Nanobody design against a Microbacterium helix-turn-helix regulator

A histidine near the end of a target helix offers its backbone to the nanobody's CDR3 loop, so that the two main chains hydrogen-bond directly. The target is a helix-turn-helix transcriptional regulator from Microbacterium. All structures and binding effects here are computed, and none is measured.

Target sequence: MRRAIAHIEAHAKEPLTLEDIAVASGISSRGLQHAFRRALDTTPMEYLRLVRVVGAHEALRAGVPVSVAEVARRWGFSSASRFARYHRDHYGRNPAQVARMF

Starting nanobody: QVQLQESGGGSVQAGGSLTLSCAASGYTSSIKTMGWFRQAPGKENEGVAAILLPGGITTYADSVKGRFTISRDNAKDTVYLRMNSLKPEDTAIYYCASSSSLGFAASTFRYWGQGTQVTVSS

Folding the sequences together gives this model.
Amino acid sequence: MRRAIAHIEAHAKEPLTLEDIAVASGISSRGLQHAFRRALDTTPMEYLRLVRVVGAHEALRAGVPVSVAEVARRWGFSSASRFARYHRDHYGRNPAQVARMF
Amino acid sequence: QVQLQESGGGSVQAGGSLTLSCAASGYTSSIKTMGWFRQAPGKENEGVAAILLPGGITTYADSVKGRFTISRDNAKDTVYLRMNSLKPEDTAIYYCASSSSLGFAASTFRYWGQGTQVTVSS
């Protein structure tokens, strides 16, 4: 469990599959999903998405000189609109509102 | 049902430190996120810091980042807010809150403590 979380957090900006995380953790993909459901009531891939949203949010707060869409891309989101939805779900505001806080 | 009890509030001089504690009781197995909010006189309630349980991912308001640290003990039913380099602007009632959702949106926090006063004098 700890190895999986550490691997997800270290590699969140890279392409990362369930199988990549399972191999890094030394357990099967099914065992990994079961462990995440039991401990966190979520999936490894949903946890990865949460880590990515947090990382992107912190980049926006730091005032990087790039668009919200580019920040989303750098943190592994294929769609700026999908990133915006997840950001609202976890922070309660649009990414643009955070970026304009400068 | 979840009950939250804050402690550790008080008065300090600017530049000083305080640590707040929040003890959770009741149906604590439902708790996914815990956090601290504050309300200063004449201001809206604002999020200060939050921590996901387990996992340990944290977030902070810009105004406290680098000065405040949210943490929990190994018992998992208590979270702390260590407040360093306190400023008069940090004066507020501080509330502990809990959520059954993974995430930091204020609207998901259903259970709230009574609040503890923190006063920072210049």

Numbering is sequential along each chain, with no antibody scheme. The histidine is target H90, and its partners are binder F104 and A105. In CDR2, binder L52, P54 and I57 rest on target L50, L40 and V54 respectively, while framework D62 and K65 form salt bridges with target R61 and E58. Each candidate carries mutations made in the best binder so far, called the reference, and is compared with it.

Candidate 1. G103S replaces a CDR3 glycine that only grazes target H90. This variant is predicted to leave the binder better able to bind the target. S103 hydrogen-bonds to the backbone of target D89 and H90, and binder A105 gains contact with target Y91. A small hydroxyl seems well suited to this exposed main chain. G103S is carried forward.

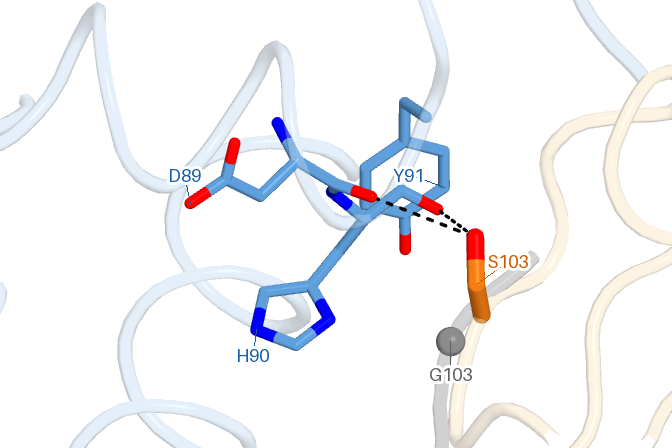
G103S beside target D89, H90 and Y91, with the old side chain gray, the new one orange and target residues blue. Throughout, dashed lines are the polar contacts of just the one model drawn; only those that persist from model to model count as bonds in the text.

Candidate 2. L52P and G55L alter CDR2, where L52 rests on target L50 and G55 brushes target I5, E9 and Y47. With both in the binder, predicted affinity falls sharply. No reliable binding pose emerges. Proline may distort the loop, or leucine may not fit where glycine does. Neither is kept.

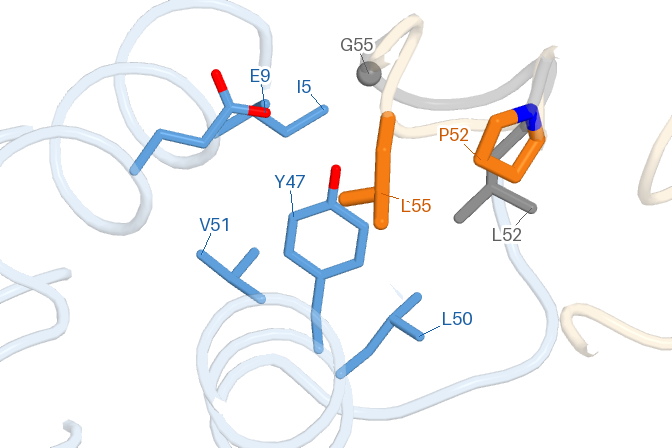
L52P and G55L laid onto the reference pose, near target I5, E9, Y47 and L50.

Candidate 3. I57H changes the CDR2 residue lying on target V54, and L102I changes a CDR3 residue that touches target L50 and hydrogen-bonds through its backbone to target H90. In the computational screen, the pair is predicted to weaken binding greatly. The binder cannot be placed with confidence. Either mutation could spoil a close nonpolar fit, and the reference stands.

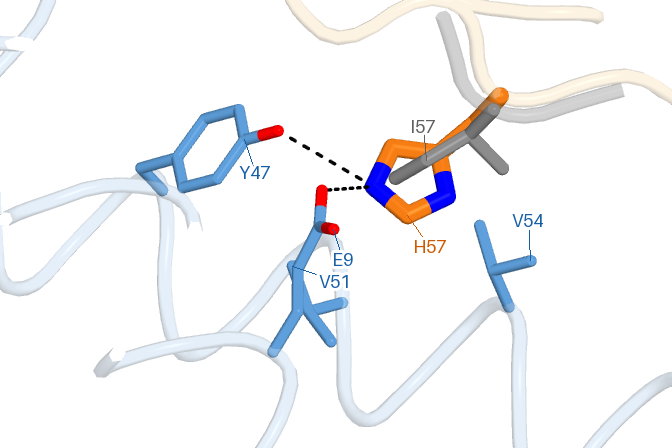
I57H among target E9, Y47, V51 and V54.

Candidate 4. I57A, on its own, shortens the same CDR2 side chain facing target V54. The modelled variant probably binds much worse. It has no dependable pose, which suggests that the nonpolar bulk of isoleucine helps seat CDR2 against the target helix. Binder I57 stays.

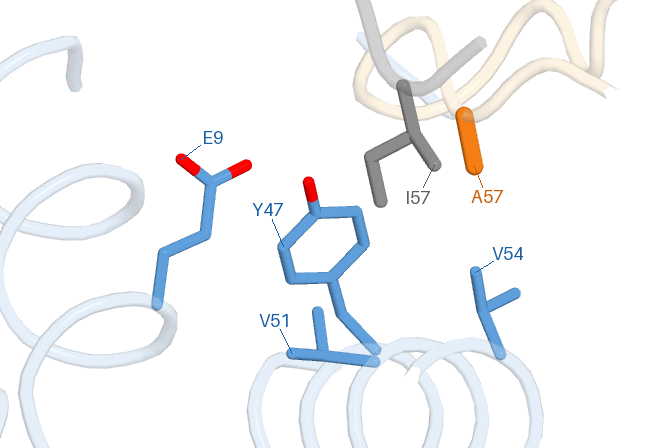
I57A with target E9, Y47, V51 and V54.

Candidate 5. L52Y and P54M replace the CDR2 residues touching target L50 and L40. Their predicted effect on binding, judged against the reference, is an improvement. Y52 lies against target Y47 and hydrogen-bonds to target H90, while M54 reaches target I5 as well as L40. Binder G56 and I57 pick up target E9, and binder L102 meets target L40. The hydrogen bonds from L102 to target H90 and from S103 to target D89 drop out, as does A105's contact with target Y91. Broader CDR2 coverage may outweigh these losses, though neither mutation can be credited alone. Both are kept.

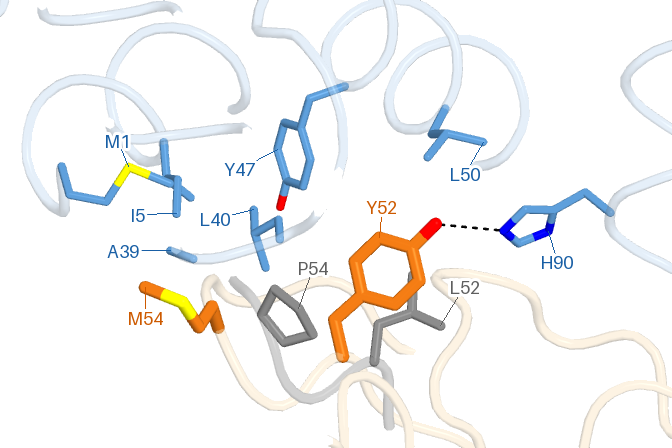
L52Y and P54M near target I5, L40, Y47, L50 and H90.

Candidate 6. S103Y replaces the CDR3 serine that hydrogen-bonds to the backbone of target H90. The variant is expected to leave the binder far less able to bind. No convincing complex forms. Tyrosine retains a hydroxyl, but probably holds it too far out for so close an approach. S103 stays.

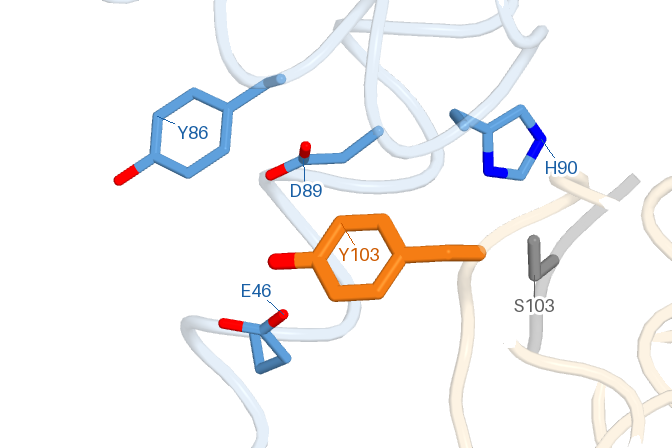
S103Y near target E46, Y86, D89 and H90.

Candidate 7. G56D changes the CDR2 glycine whose backbone bonds to target E9, and S103D changes the CDR3 serine bonded to target H90. When both go into the binder, computed affinity drops steeply. The pose is uncertain. Repulsion is plausible at either site, since the new carboxylates would lie near target E9 and D89. Both are dropped.

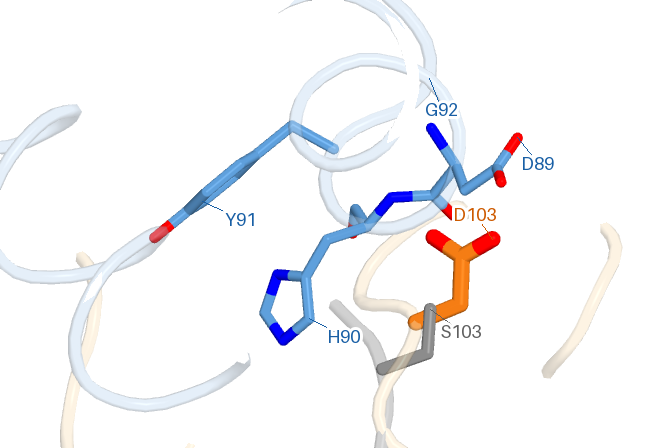
S103D laid onto the reference pose, beside target D89, H90, Y91 and G92.

Candidate 8. A105R puts a long, charged side chain on a CDR3 residue that pairs backbone to backbone with target H90. The screen predicts much weaker binding. R105 keeps that bond, but binder S103 and F104 lose theirs to the H90 backbone. Accommodating arginine apparently shifts the neighbouring stretch of loop. A105 stays.

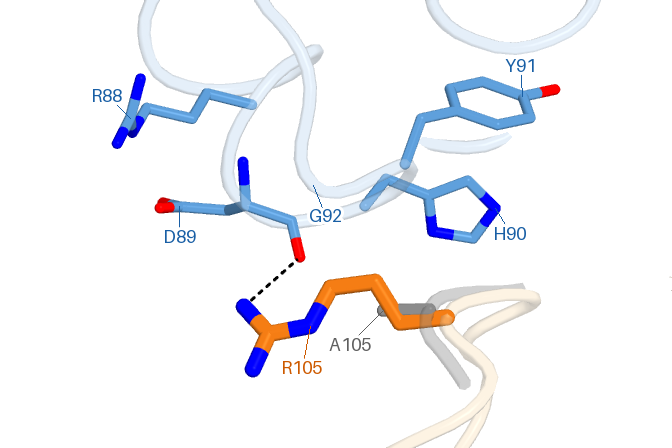
A105R beside target R88, D89, H90, Y91 and G92.

Candidate 9. T58A trims a CDR2 threonine in marginal contact with target V54. By prediction, this variant probably binds better. A58 makes no lasting target contact, yet binder T59 gains a hydrogen bond to target E58, Y52 settles against target H90, and A105 regains target Y91. The benefit looks indirect, perhaps through a change in how the loop sits. This becomes the reference.

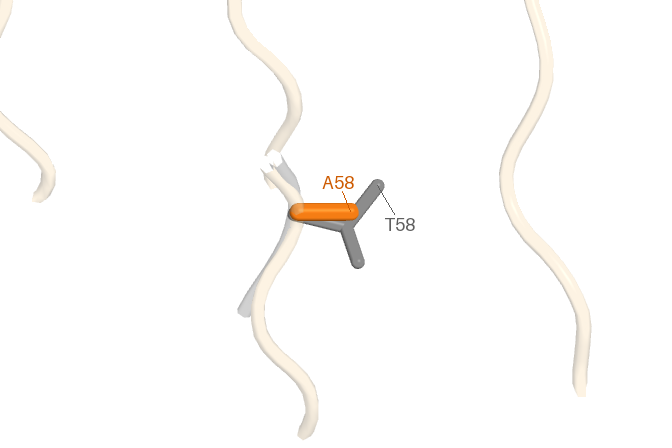
T58A, with no target residue close enough to be drawn.

Candidate 10. T59S changes a CDR2 residue that bonds to target E58 and touches target Y91, while A106E changes a CDR3 residue with no persistent target contact. Against the reference, the computed effect on binding is an improvement. S59 only skims target E58, R61 and Y91, and E106 finds no steady partner, so the contacts do not explain the gain. Both are carried forward.

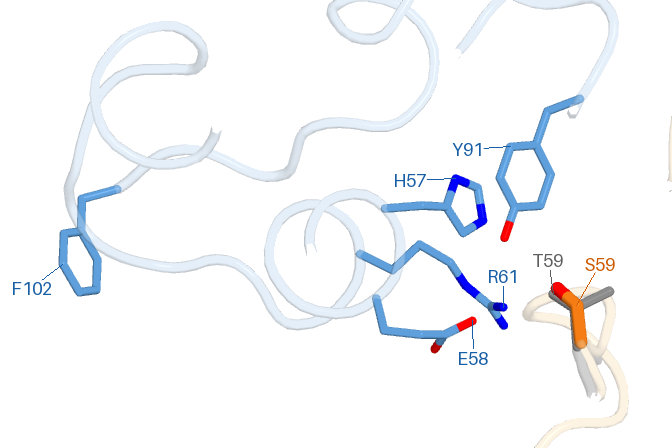
T59S near target H57, E58, R61 and Y91.

Candidate 11. Y52N and M54T put smaller polar residues into CDR2, where Y52 engages target Y47 and H90, and M54 covers target I5 and L40. The variant is predicted to be far less able to bind. Its placement is unresolved. Loss of nonpolar surface is a likely cause, although the two mutations cannot be separated. Neither is kept.

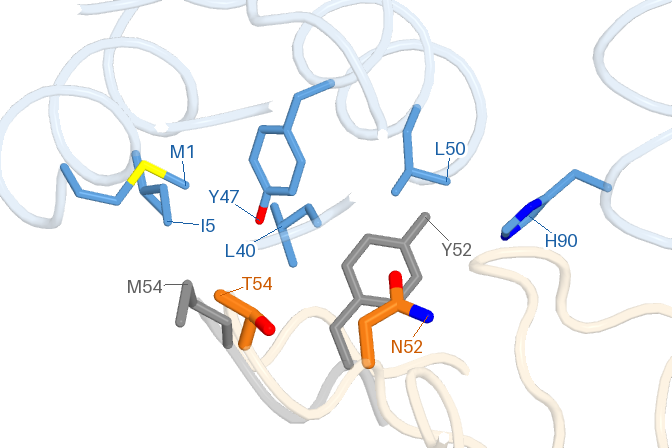
Y52N and M54T with target I5, L40, Y47 and H90.

Candidate 12. G56N replaces the CDR2 glycine bonded to target E9. F104L replaces the CDR3 residue that lies on target H90 and Y91 and pairs with the H90 backbone. With these in the binder, predicted affinity falls a long way. No trustworthy pose results. Position 56 may lack room for a side chain, or leucine may substitute poorly for a flat ring among aromatic neighbours. The reference stands.

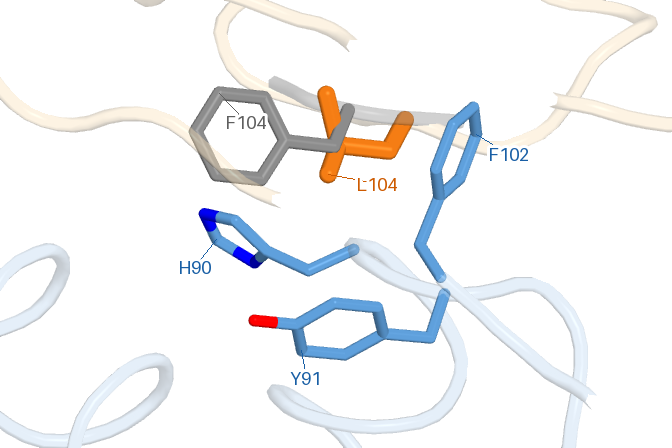
Binder F104L near target H90, Y91 and F102.

Candidate 13. Y52I removes the CDR2 tyrosine linking target Y47 and H90. S103P removes the CDR3 serine, which in the current reference bonds to the backbone of both target D89 and H90. The screen predicts greatly weakened binding. I52 touches target L50 and P103 touches target H90, without the former hydrogen bonds. Binder L102 leaves target Y47, while binder S59 gains bonds to target E58 and Y91. These gains seemingly cannot make up for the lost hydroxyls. Both mutations are dropped.

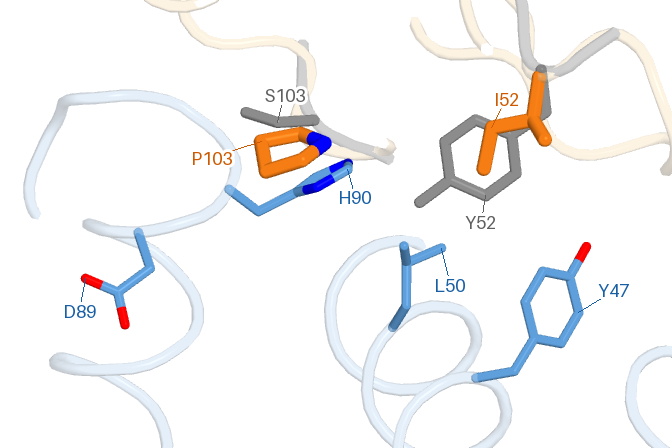
Y52I and S103P with target Y47, L50, D89 and H90.

Candidate 14. K32M changes the CDR1 lysine that leans on target L40. The modelled variant probably binds much worse. It yields no reliable pose. Methionine ought to suit a leucine neighbour, so that contact does not explain the result, and lysine's charge may have some other role. K32 stays.

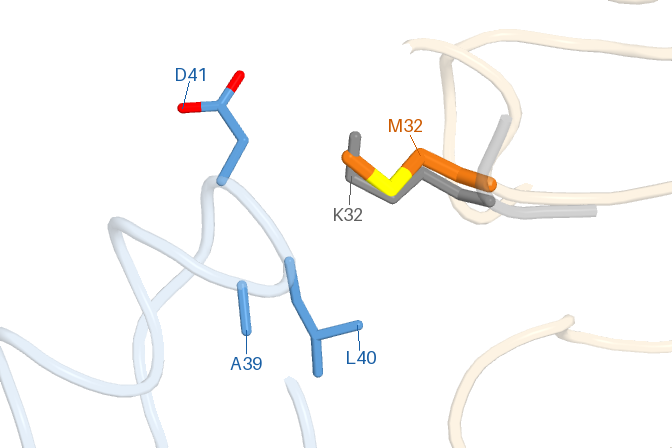
K32M beside target A39, L40 and D41.

Candidate 15. G56R and I57R alter adjacent CDR2 residues, the first bonded to target E9 and the second nestled against target E9, V51 and V54. The predicted effect on binding, relative to the reference, is a large reduction. No pose is well supported. Despite the acidic E9 nearby, two arginines are probably too bulky and polar for this largely nonpolar patch. Neither is kept.

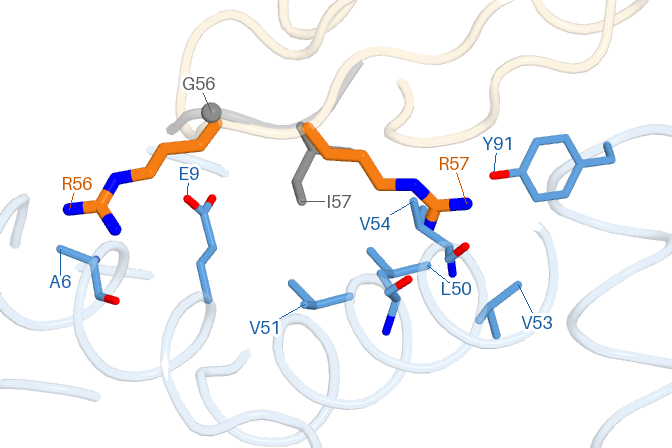
G56R and I57R laid onto the reference pose, near target E9, L50, V51 and V54.

Candidate 16. Y52Q and S59R both fall in CDR2, where Y52 engages target Y47 and H90, and S59 lightly touches target E58, R61 and Y91. The variant is expected to be much less able to bind. The complex is poorly defined. Glutamine may miss the ring's packing, or arginine may be repelled by target R61. The reference is unchanged.

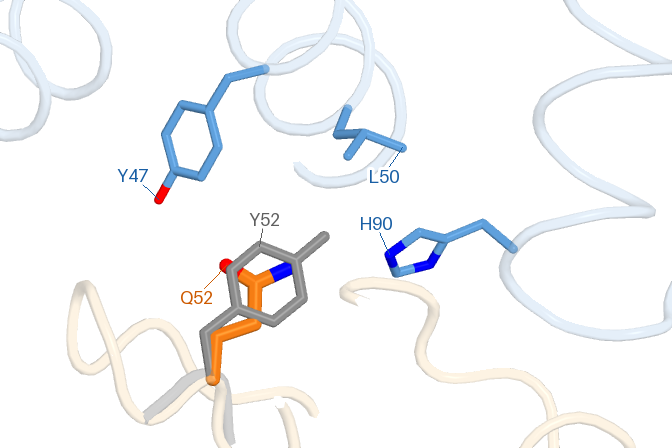
Y52Q laid onto the reference pose, with target Y47, L50 and H90.

Candidate 17. A105W enlarges the CDR3 alanine that pairs with the target H90 backbone and touches target Y91. When it goes into the binder, computed affinity falls sharply. W105 keeps those contacts and adds target G92, and binder S59 and A61 gain hydrogen bonds to target E58 and R61 respectively. However, binder S103 loses its bond to target D89. As with arginine, bulk here seems to disturb the neighbouring backbone bonds. A105 stays.

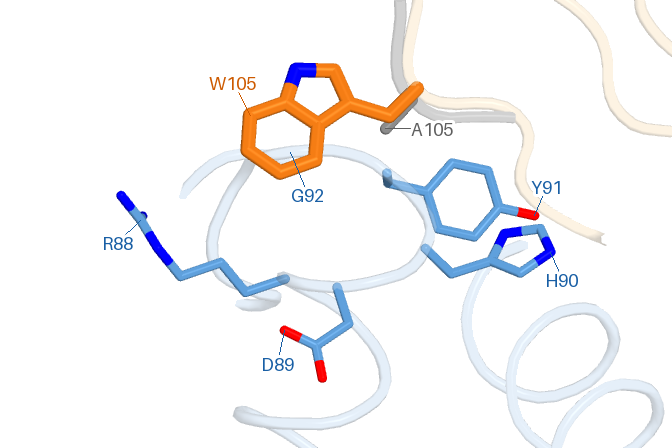
A105W beside target D89, H90, Y91 and G92.

Candidate 18. M54V shortens the CDR2 methionine lying on target I5 and L40. The screen predicts stronger binding. Binder V54 touches the same residues, so the contacts alone give no reason. A compact, branched side chain may fill the space while giving up less freedom than methionine. M54V joins the reference.

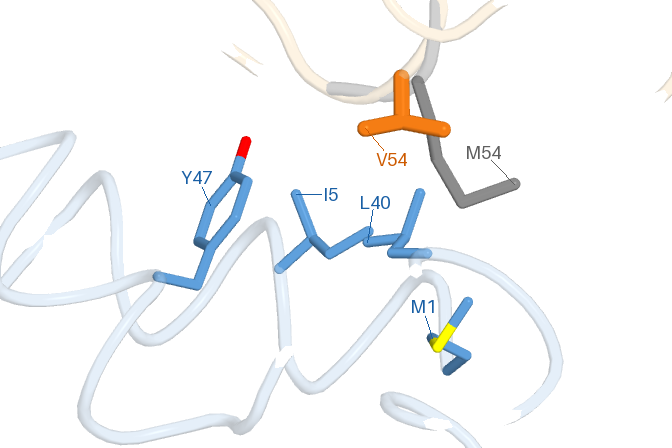
Binder M54V near target M1, I5, L40 and Y47.

Candidate 19. V54M and I57L change the CDR2 valine on target I5 and L40 and the isoleucine on target E9, V51 and V54. By prediction, the variant probably binds far worse. M54 keeps the valine's partners, but L57 loses target E9, and binder A105 loses target Y91. Restoring methionine undoes the previous gain, and the size of the drop suggests that leucine's different branching costs something too. Neither is kept.

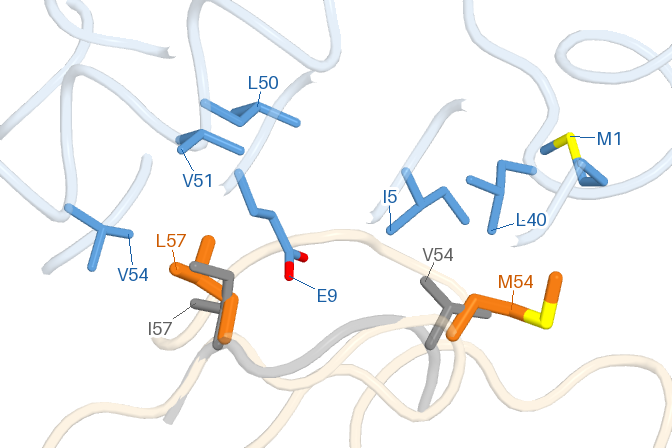
Binder V54M and I57L with target I5, E9, L40, V51 and V54.

The best design is candidate 18, which carries L52Y, P54V, T58A, T59S, G103S and A106E. It is predicted to bind far better than the starting nanobody, and its interface is modelled with confidence.

Final sequence: QVQLQESGGGSVQAGGSLTLSCAASGYTSSIKTMGWFRQAPGKENEGVAAIYLVGGIASYADSVKGRFTISRDNAKDTVYLRMNSLKPEDTAIYYCASSSSLSFAESTFRYWGQGTQVTVSS

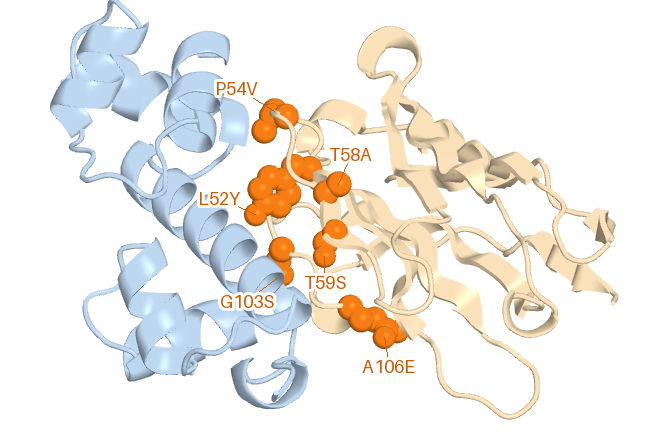
The whole final complex, with the target pale blue, the binder pale orange and side chains that differ from the start as orange spheres.

The predictions favor a binder whose CDR3 fits closely against the target backbone at D89 and H90. That means a small hydrogen-bonding serine at binder position 103 and a small alanine at 105, with F104 lying on target H90 and Y91, and L102 on target Y47 and L50. Binder F104 and L102 are changed only alongside other mutations, so their individual requirements are less certain.

In CDR2, the favored arrangement has tyrosine at 52 bridging target Y47 and H90, compact nonpolar valine at 54 on target I5 and L40, glycine at 56 offering its backbone to target E9, and isoleucine at 57 against target E9, V51 and V54. Binder K32 remains on target L40. The framework salt bridges, from D62 to target R61 and R100 and from K65 to target E58, are present but untested. Alanine at binder position 58 and the S59 and E106 pair are favored without firm contacts of their own.

The predictions argue against bulky residues at binder positions 103 and 105, shortening I57, and exchanging K32 for methionine. Combinations that remove the Y52 ring or give G56 a side chain also fare badly. Extra contacts seem to be worth little when they disturb the hydrogen bonds to the target backbone around H90.